# Minibinder mutations against an MmcQ/YjbR family protein

Target, a predicted DNA-binding protein from Bacteroidales (possibly one domain of it): MNIEDYREYCLSLGEDIEEKLPFQKFKNGEGVLVFYVMGHMFSFFDCNDFSVISLKCQPERIEDLKAQYECIGNPYNESPKHWIGINPLTAPDDLLKELTRNSFEIVKIKYASKREQKQTRLDSAEREHIQPKVKYTKTKKI

Starting binder, 76 residues: QTLEEILKFFKSKDGKDKKLAKEKIREIRKILGDDSSPEGKAFKKQYPDEHEFFFLSKGFQAQDLLQLAEEFLKSQ

Predicted starting complex, target first:
Amino acid sequence: MNIEDYREYCLSLGEDIEEKLPFQKFKNGEGVLVFYVMGHMFSFFDCNDFSVISLKCQPERIEDLKAQYECIGNPYNESPKHWIGINPLTAPDDLLKELTRNSFEIVKIKYASKREQKQTRLDSAEREHIQPKVKYTKTKKI
Amino acid sequence: QTLEEILKFFKSKDGKDKKLAKEKIREIRKILGDDSSPEGKAFKKQYPDEHEFFFLSKGFQAQDLLQLAEEFLKSQ
């Protein structure tokens, strides 16, 4: 899939998708195009080297995807818990579209749910005239 | 070792040693990427896009990381 078709696909996924070049101040970040949903990144790639698209992915799927598809690997030399790299030039178009939509949905659901949970706590606190209880919980998954 | 000490290393004579420089770059990545530490949390809050991109991509060279680390310390 070429850059223009891929860009159009990303923008088609929702109404509030932003497209930015957030790393222009860095030498190797000048051409990095980033797509956002809910203010968070779900897809990015270098326009000057369109050989790897970085996508968010469920951690439990990553090793199987990398084993099944030669076009799927690490985004760049790291083994991140939540991201994959996919080659847009060798990947089947349907696979690239599915994994891009999967990344978009992961990000959209995550931050839509956080917004809803925050509002529910504030509403409950207002009814009871009590400050929201803030408990620090250790998260074992980061 | 602290981020401040690592940045002082790059200003010293030893900062020209390529092997030592690579090790110190990995240490900066470890410090700023540790979401469980106060320093890593502060970095992520201030530079959320760079934090996410920094660990995922060839987009940051050692010089870009050092520039970002210096900007972060200056803002503390």

The site combined target strand residues, including Y36, M41, F44 and W83, with loops bearing F23, K25, F26, N28 and Y76. The binder met it with helix 4, helix 5 and the loop between them. All structures and binding effects here were computed, not measured. Each variant was compared with its parent, the best design up to that point.

## 1. R29A + Q61K

Binder R29, in helix 2, had no steady target contact, and loop residue Q61 touched target N28. For this variant, predicted binding was about the same, and the parent stayed. K61 still touched N28 and A29 remained free, suggesting that neither original side chain was essential here.

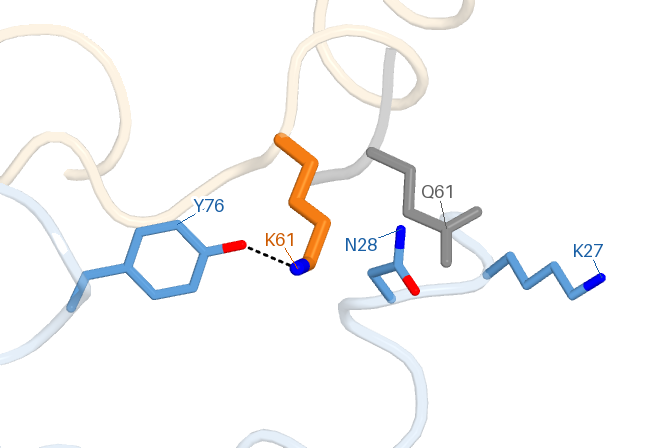
Q61K near target K27, N28 and Y76, with the old side chain gray, the new one orange and target residues blue. These views use one predicted model apiece and draw its polar contacts as dashes; some don't hold up in repeat predictions, and the text doesn't count them.

## 2. L56D + S57V

In binder helix 4, L56 lay against target F44, P75, P80 and W83, with a backbone hydrogen bond to Y76, which S57 also touched. Predicted binding went up sharply, and this variant became the parent.

The pose shifted. V57 took over the hydrophobic patch of target F44, P75, Y76 and W83, while D56 replaced binder E52 as W83's hydrogen-bond partner. Binder K58 gained a salt bridge to target E78. Valine on the rings and a carboxylate at the indole probably suited the surface better, though neither mutation was tested alone.

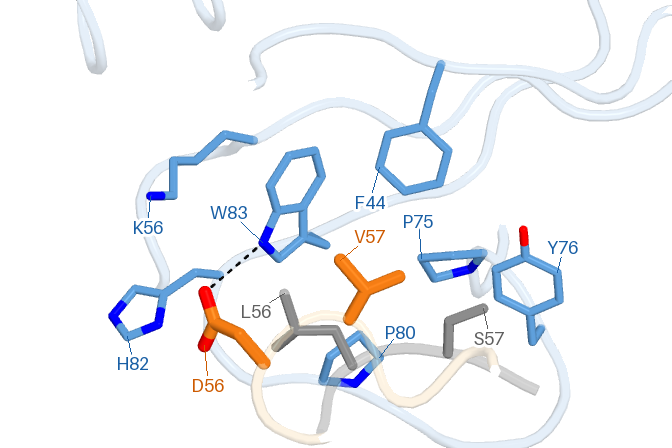
L56D + S57V near target F44, P75, Y76 and W83, with the old binder laid onto the new pose.

## 3. D49F + D56H

Both binder aspartates, in helix 4, made hydrogen bonds: D49 to target Y36, while also touching F23, and D56 to W83. The pair greatly weakened predicted affinity and was dropped. No reliable pose emerged. Replacing both small acceptors with rings may have removed polar anchors.

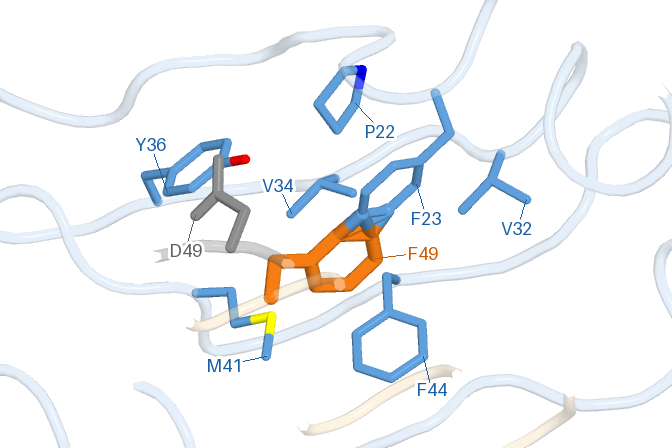
D49F near target F23, Y36 and M41.

## 4. V57F + D64Y

Binder V57 filled the hydrophobic patch, and D64, in helix 5, touched target F26 and hydrogen-bonded to N28. With these mutations, modelled binding fell steeply, so the parent stayed. The binder could not be placed with confidence; either new ring may have been too bulky.

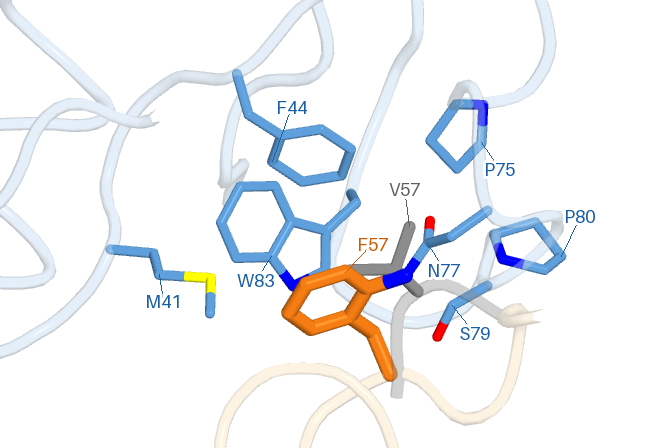
V57F near target F44, P75 and W83.

## 5. K45E + E52F

Binder K45, in helix 3, had no steady contact. E52 lay against target M41 and W83 and formed a salt bridge with target K56. The variant was predicted to bind much less tightly and was dropped.

E45 stayed free. F52 reached target F44 but could not keep the salt bridge, and binder V57 lost W83. Charge pairing probably mattered more here than added hydrophobic surface.

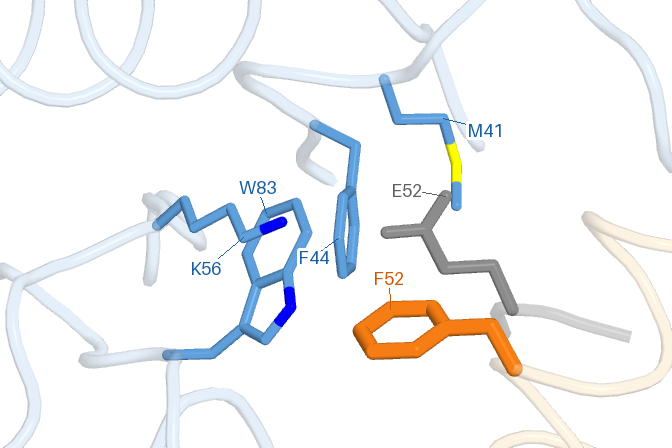
E52F near target M41, F44, K56 and W83.

## 6. D56F + V57Y

Binder D56 hydrogen-bonded to target W83, and V57 sat in the adjoining patch. For this variant, the computed interface was far weaker, and the parent stayed.

F56 touched target P80 and W83 without that bond, while Y57 kept only F44 and Y76. The link from binder D64 to target N28 also broke. Adjacent large rings probably seated poorly.

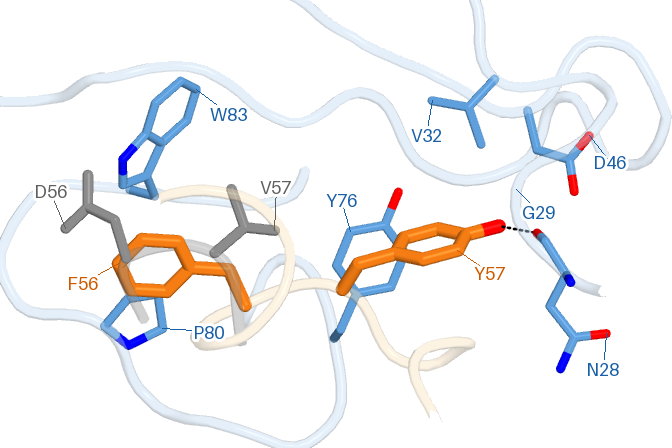
D56F + V57Y near target Y76, P80 and W83, with the old binder laid onto the new pose.

## 7. V57I + D64E

Binder V57 touched target F44, P75, Y76 and W83, while D64 met F26 and N28. Predicted binding went down sharply, and neither mutation was kept.

E64 retained its contacts, including the N28 hydrogen bond, but I57 lost target P75 and Y76. Each side chain grew by just one carbon, suggesting a close fit at one or both positions.

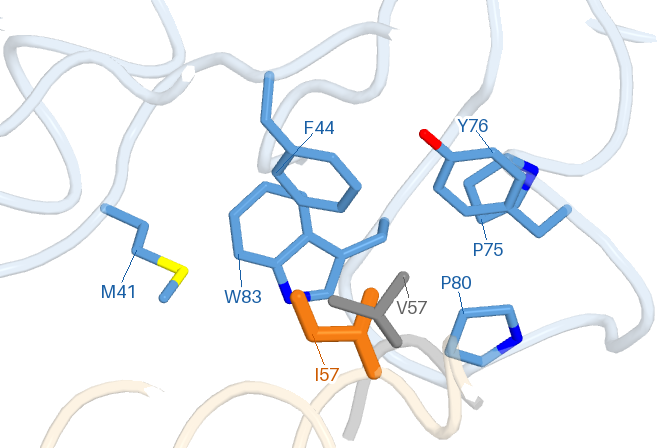
V57I near target F44, P75, Y76 and W83.

## 8. K18P + F60M

Binder K18, in helix 2, had no steady contact, and loop residue F60 rested on target F23 and F26. The pair left predicted affinity roughly as it was, and the parent stayed. P18 remained free and M60 touched both rings, so a flexible hydrophobic side chain apparently sufficed.

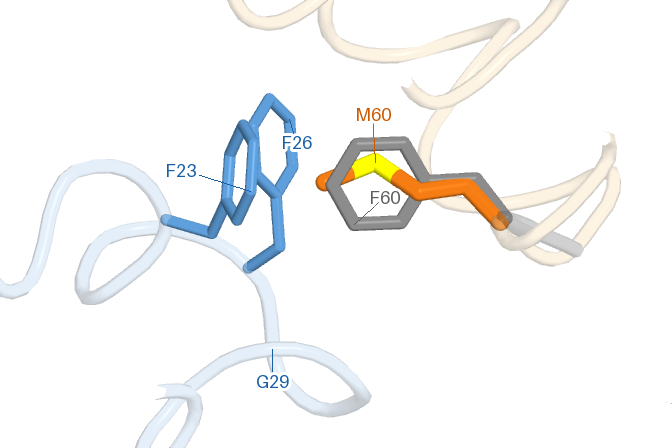
F60M near target F23, F26 and G29.

## 9. D49N + L68F

Binder D49 touched target F23 and hydrogen-bonded to Y36, while L68, in helix 5, rested on F26. With these mutations, modelled binding dropped heavily, and the variant was set aside.

N49 kept its contacts and F68 added target K25, but binder Q61 and D64 lost their links to target N28, and V57 lost P75. The larger ring may have displaced helix 5, although the lost charge at 49 could also have mattered.

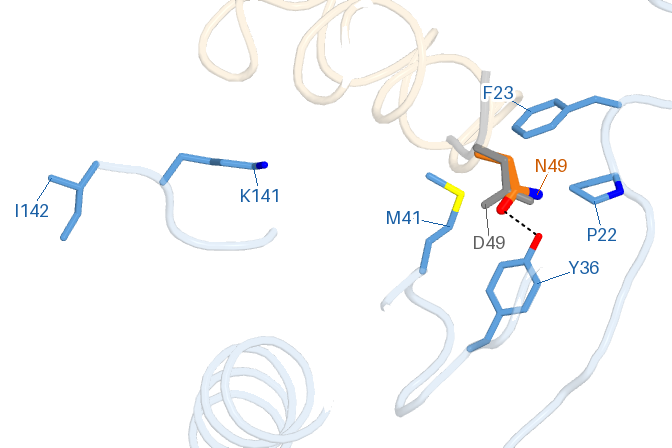
D49N near target F23, Y36 and M41.

## 10. E50Y + L68I

Binder E50, in helix 4, touched target F23 and F26, and L68 also met F26. The variant was predicted to bind about as tightly, so the parent stayed.

Y50 added target K25 and I68 kept F26. Binder K58 lost its salt bridge to target E78, and Q67 its hydrogen bond to the K25 backbone. Gains and losses may have cancelled.

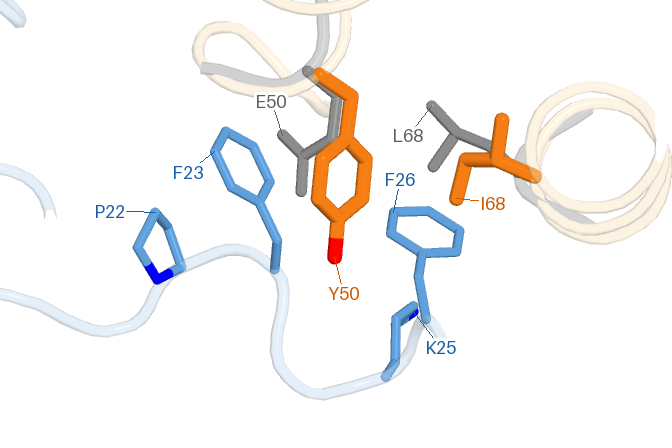
E50Y + L68I near target F23, K25 and F26.

## 11. G59A + L68A

Binder loop residue G59 only grazed target Y76, and L68 lay against F26. For this variant, the interface was predicted to bind better, and it became the parent.

A59 now rested on target Y76, and A68 still touched F26. Binder F54 reached F26 as F60 left it and F23, and D64 gained hydrogen bonds to the target backbone at K27 and N28. Less bulk at 68 may have let helix 5 settle closer, but the new methyl at 59 could equally have helped.

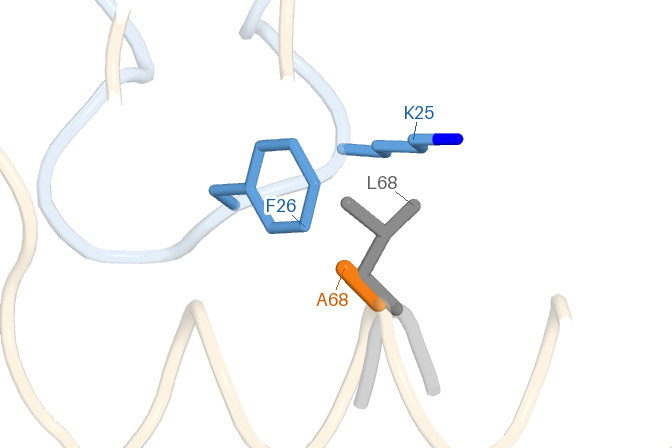
L68A near target K25 and F26.

## 12. K58Y + Q63T

Binder K58 touched target E78 and P80, now without a salt bridge, and Q63, in helix 5, brushed K27. Predicted binding went down, and the parent stayed.

Y58 kept the same neighbors, T63 brushed target N28 instead, and binder F53 traded target Y76 for V32. These small changes did not clearly explain the loss.

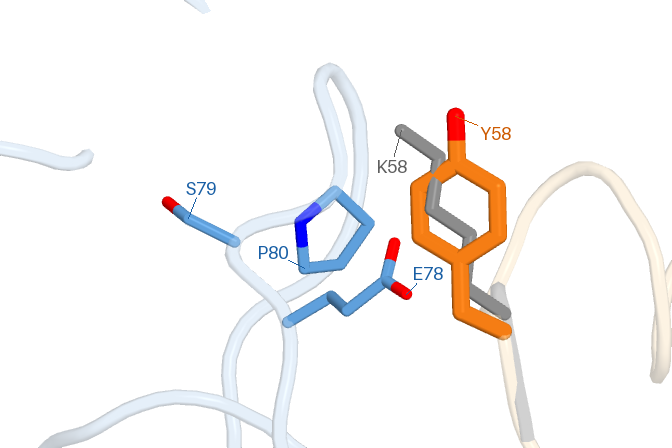
K58Y near target E78, S79 and P80.

## 13. V57P + E71R

Binder V57 occupied the hydrophobic patch, and E71, in helix 5, formed a salt bridge with target K25. The pair severely weakened predicted affinity and was dropped. The pose was too uncertain to read. Proline may have distorted helix 4, and arginine may have repelled K25.

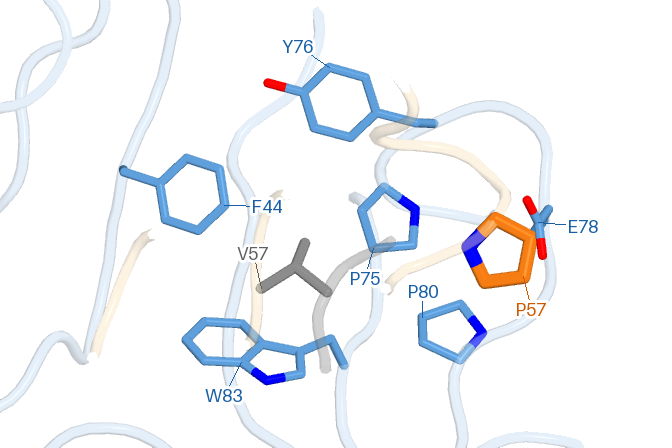
V57P near target F44, Y76 and W83, with the variant laid onto the parent's pose.

## 14. D56P + Q67N

Binder D56 hydrogen-bonded to target W83. Q67, in helix 5, touched target F26 and bonded to the K25 backbone. With these mutations, modelled binding fell far below that of the parent, which stayed. No dependable pose was found. Proline could not supply the side-chain bond, and asparagine may have been too short.

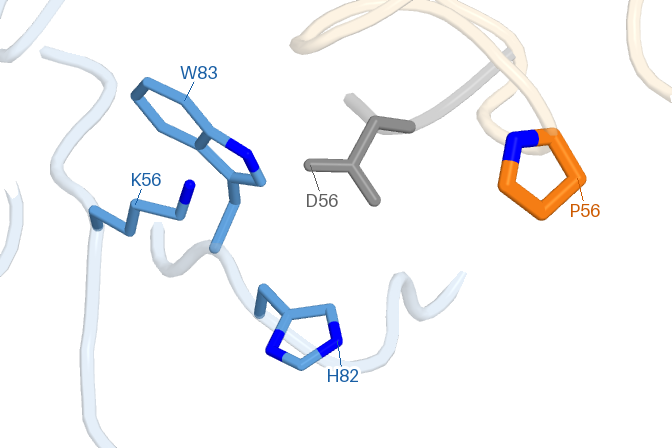
D56P near target K56, H82 and W83, with the variant laid onto the parent's pose.

## 15. V57I + K58R

Binder V57 sat in the patch that included target P75, and K58 touched E78 and P80. The variant was predicted to bind less tightly and was dropped.

R58 formed a salt bridge with target E78 but left P80. I57 lost P75, as in variant 7, again suggesting that isoleucine fitted less well than valine.

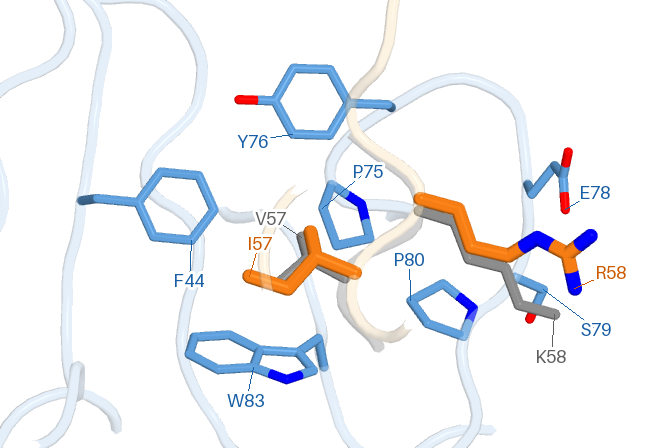
V57I + K58R near target P75, Y76, E78 and P80.

## 16. R29E + F53M

In this parent, binder R29 formed a salt bridge with target E78, and F53, in helix 4, touched F23, F44 and Y76. For this variant, predicted binding was weaker, and the parent stayed.

E29 made no steady contact. Both M53 and binder V57 lost target Y76, and D64 lost its bonds to the target backbone. Charge reversal, loss of the central ring, or both may have loosened the fit.

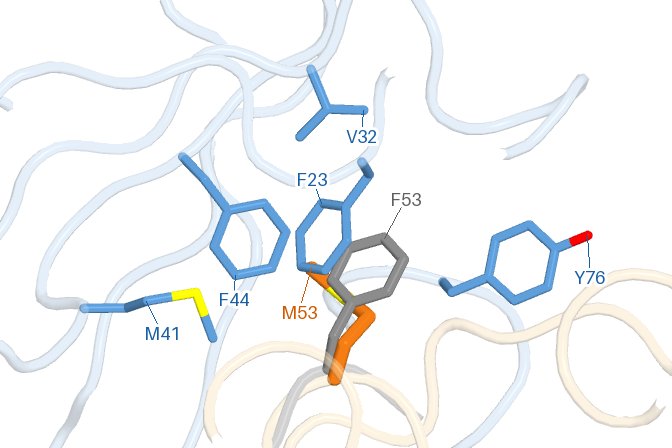
F53M near target F23, F44 and Y76.

## What the target wanted

The best design was variant 11, carrying L56D + S57V + G59A + L68A. It had a confidently modelled interface and was predicted to bind far better than the start.

Final sequence: QTLEEILKFFKSKDGKDKKLAKEKIREIRKILGDDSSPEGKAFKKQYPDEHEFFFDVKAFQAQDLLQAAEEFLKSQ

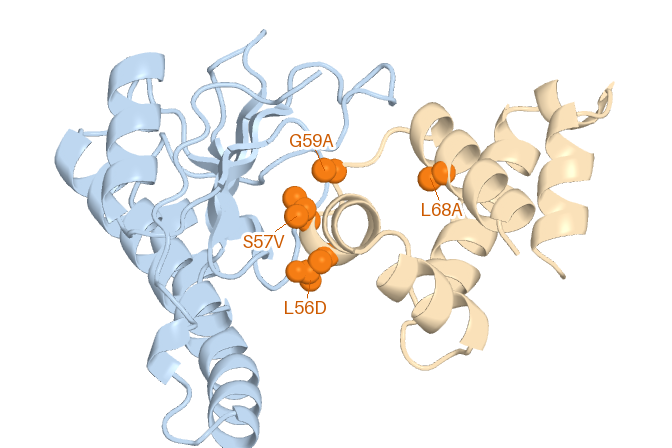
The final complex, with the target pale blue, the binder pale orange and side chains that differ from the start as orange spheres.

Mutations always came in pairs, so preferences at single positions remained inferences. The predictions favored a hydrophobic center, with binder F53 against target F23, F44 and Y76, and a compact valine at 57 against F44, P75, Y76 and W83. Around it they favored acidic side chains: binder D49 for target Y36, E52 for K56, D56 for W83, D64 for the K27–N28 loop and E71 for K25. Binder Q67 bonded to the same loop's backbone, R29 and K58 sat beside target E78, and alanines at 59 and 68 suited Y76 and F26.

Binder positions 50, 60 and 61 appeared tolerant. The predictions argued against larger side chains at 57, proline at 56 or 57, rings in place of the acids at 49, 52, 56 and 64, and reversed charges facing target K25 or E78.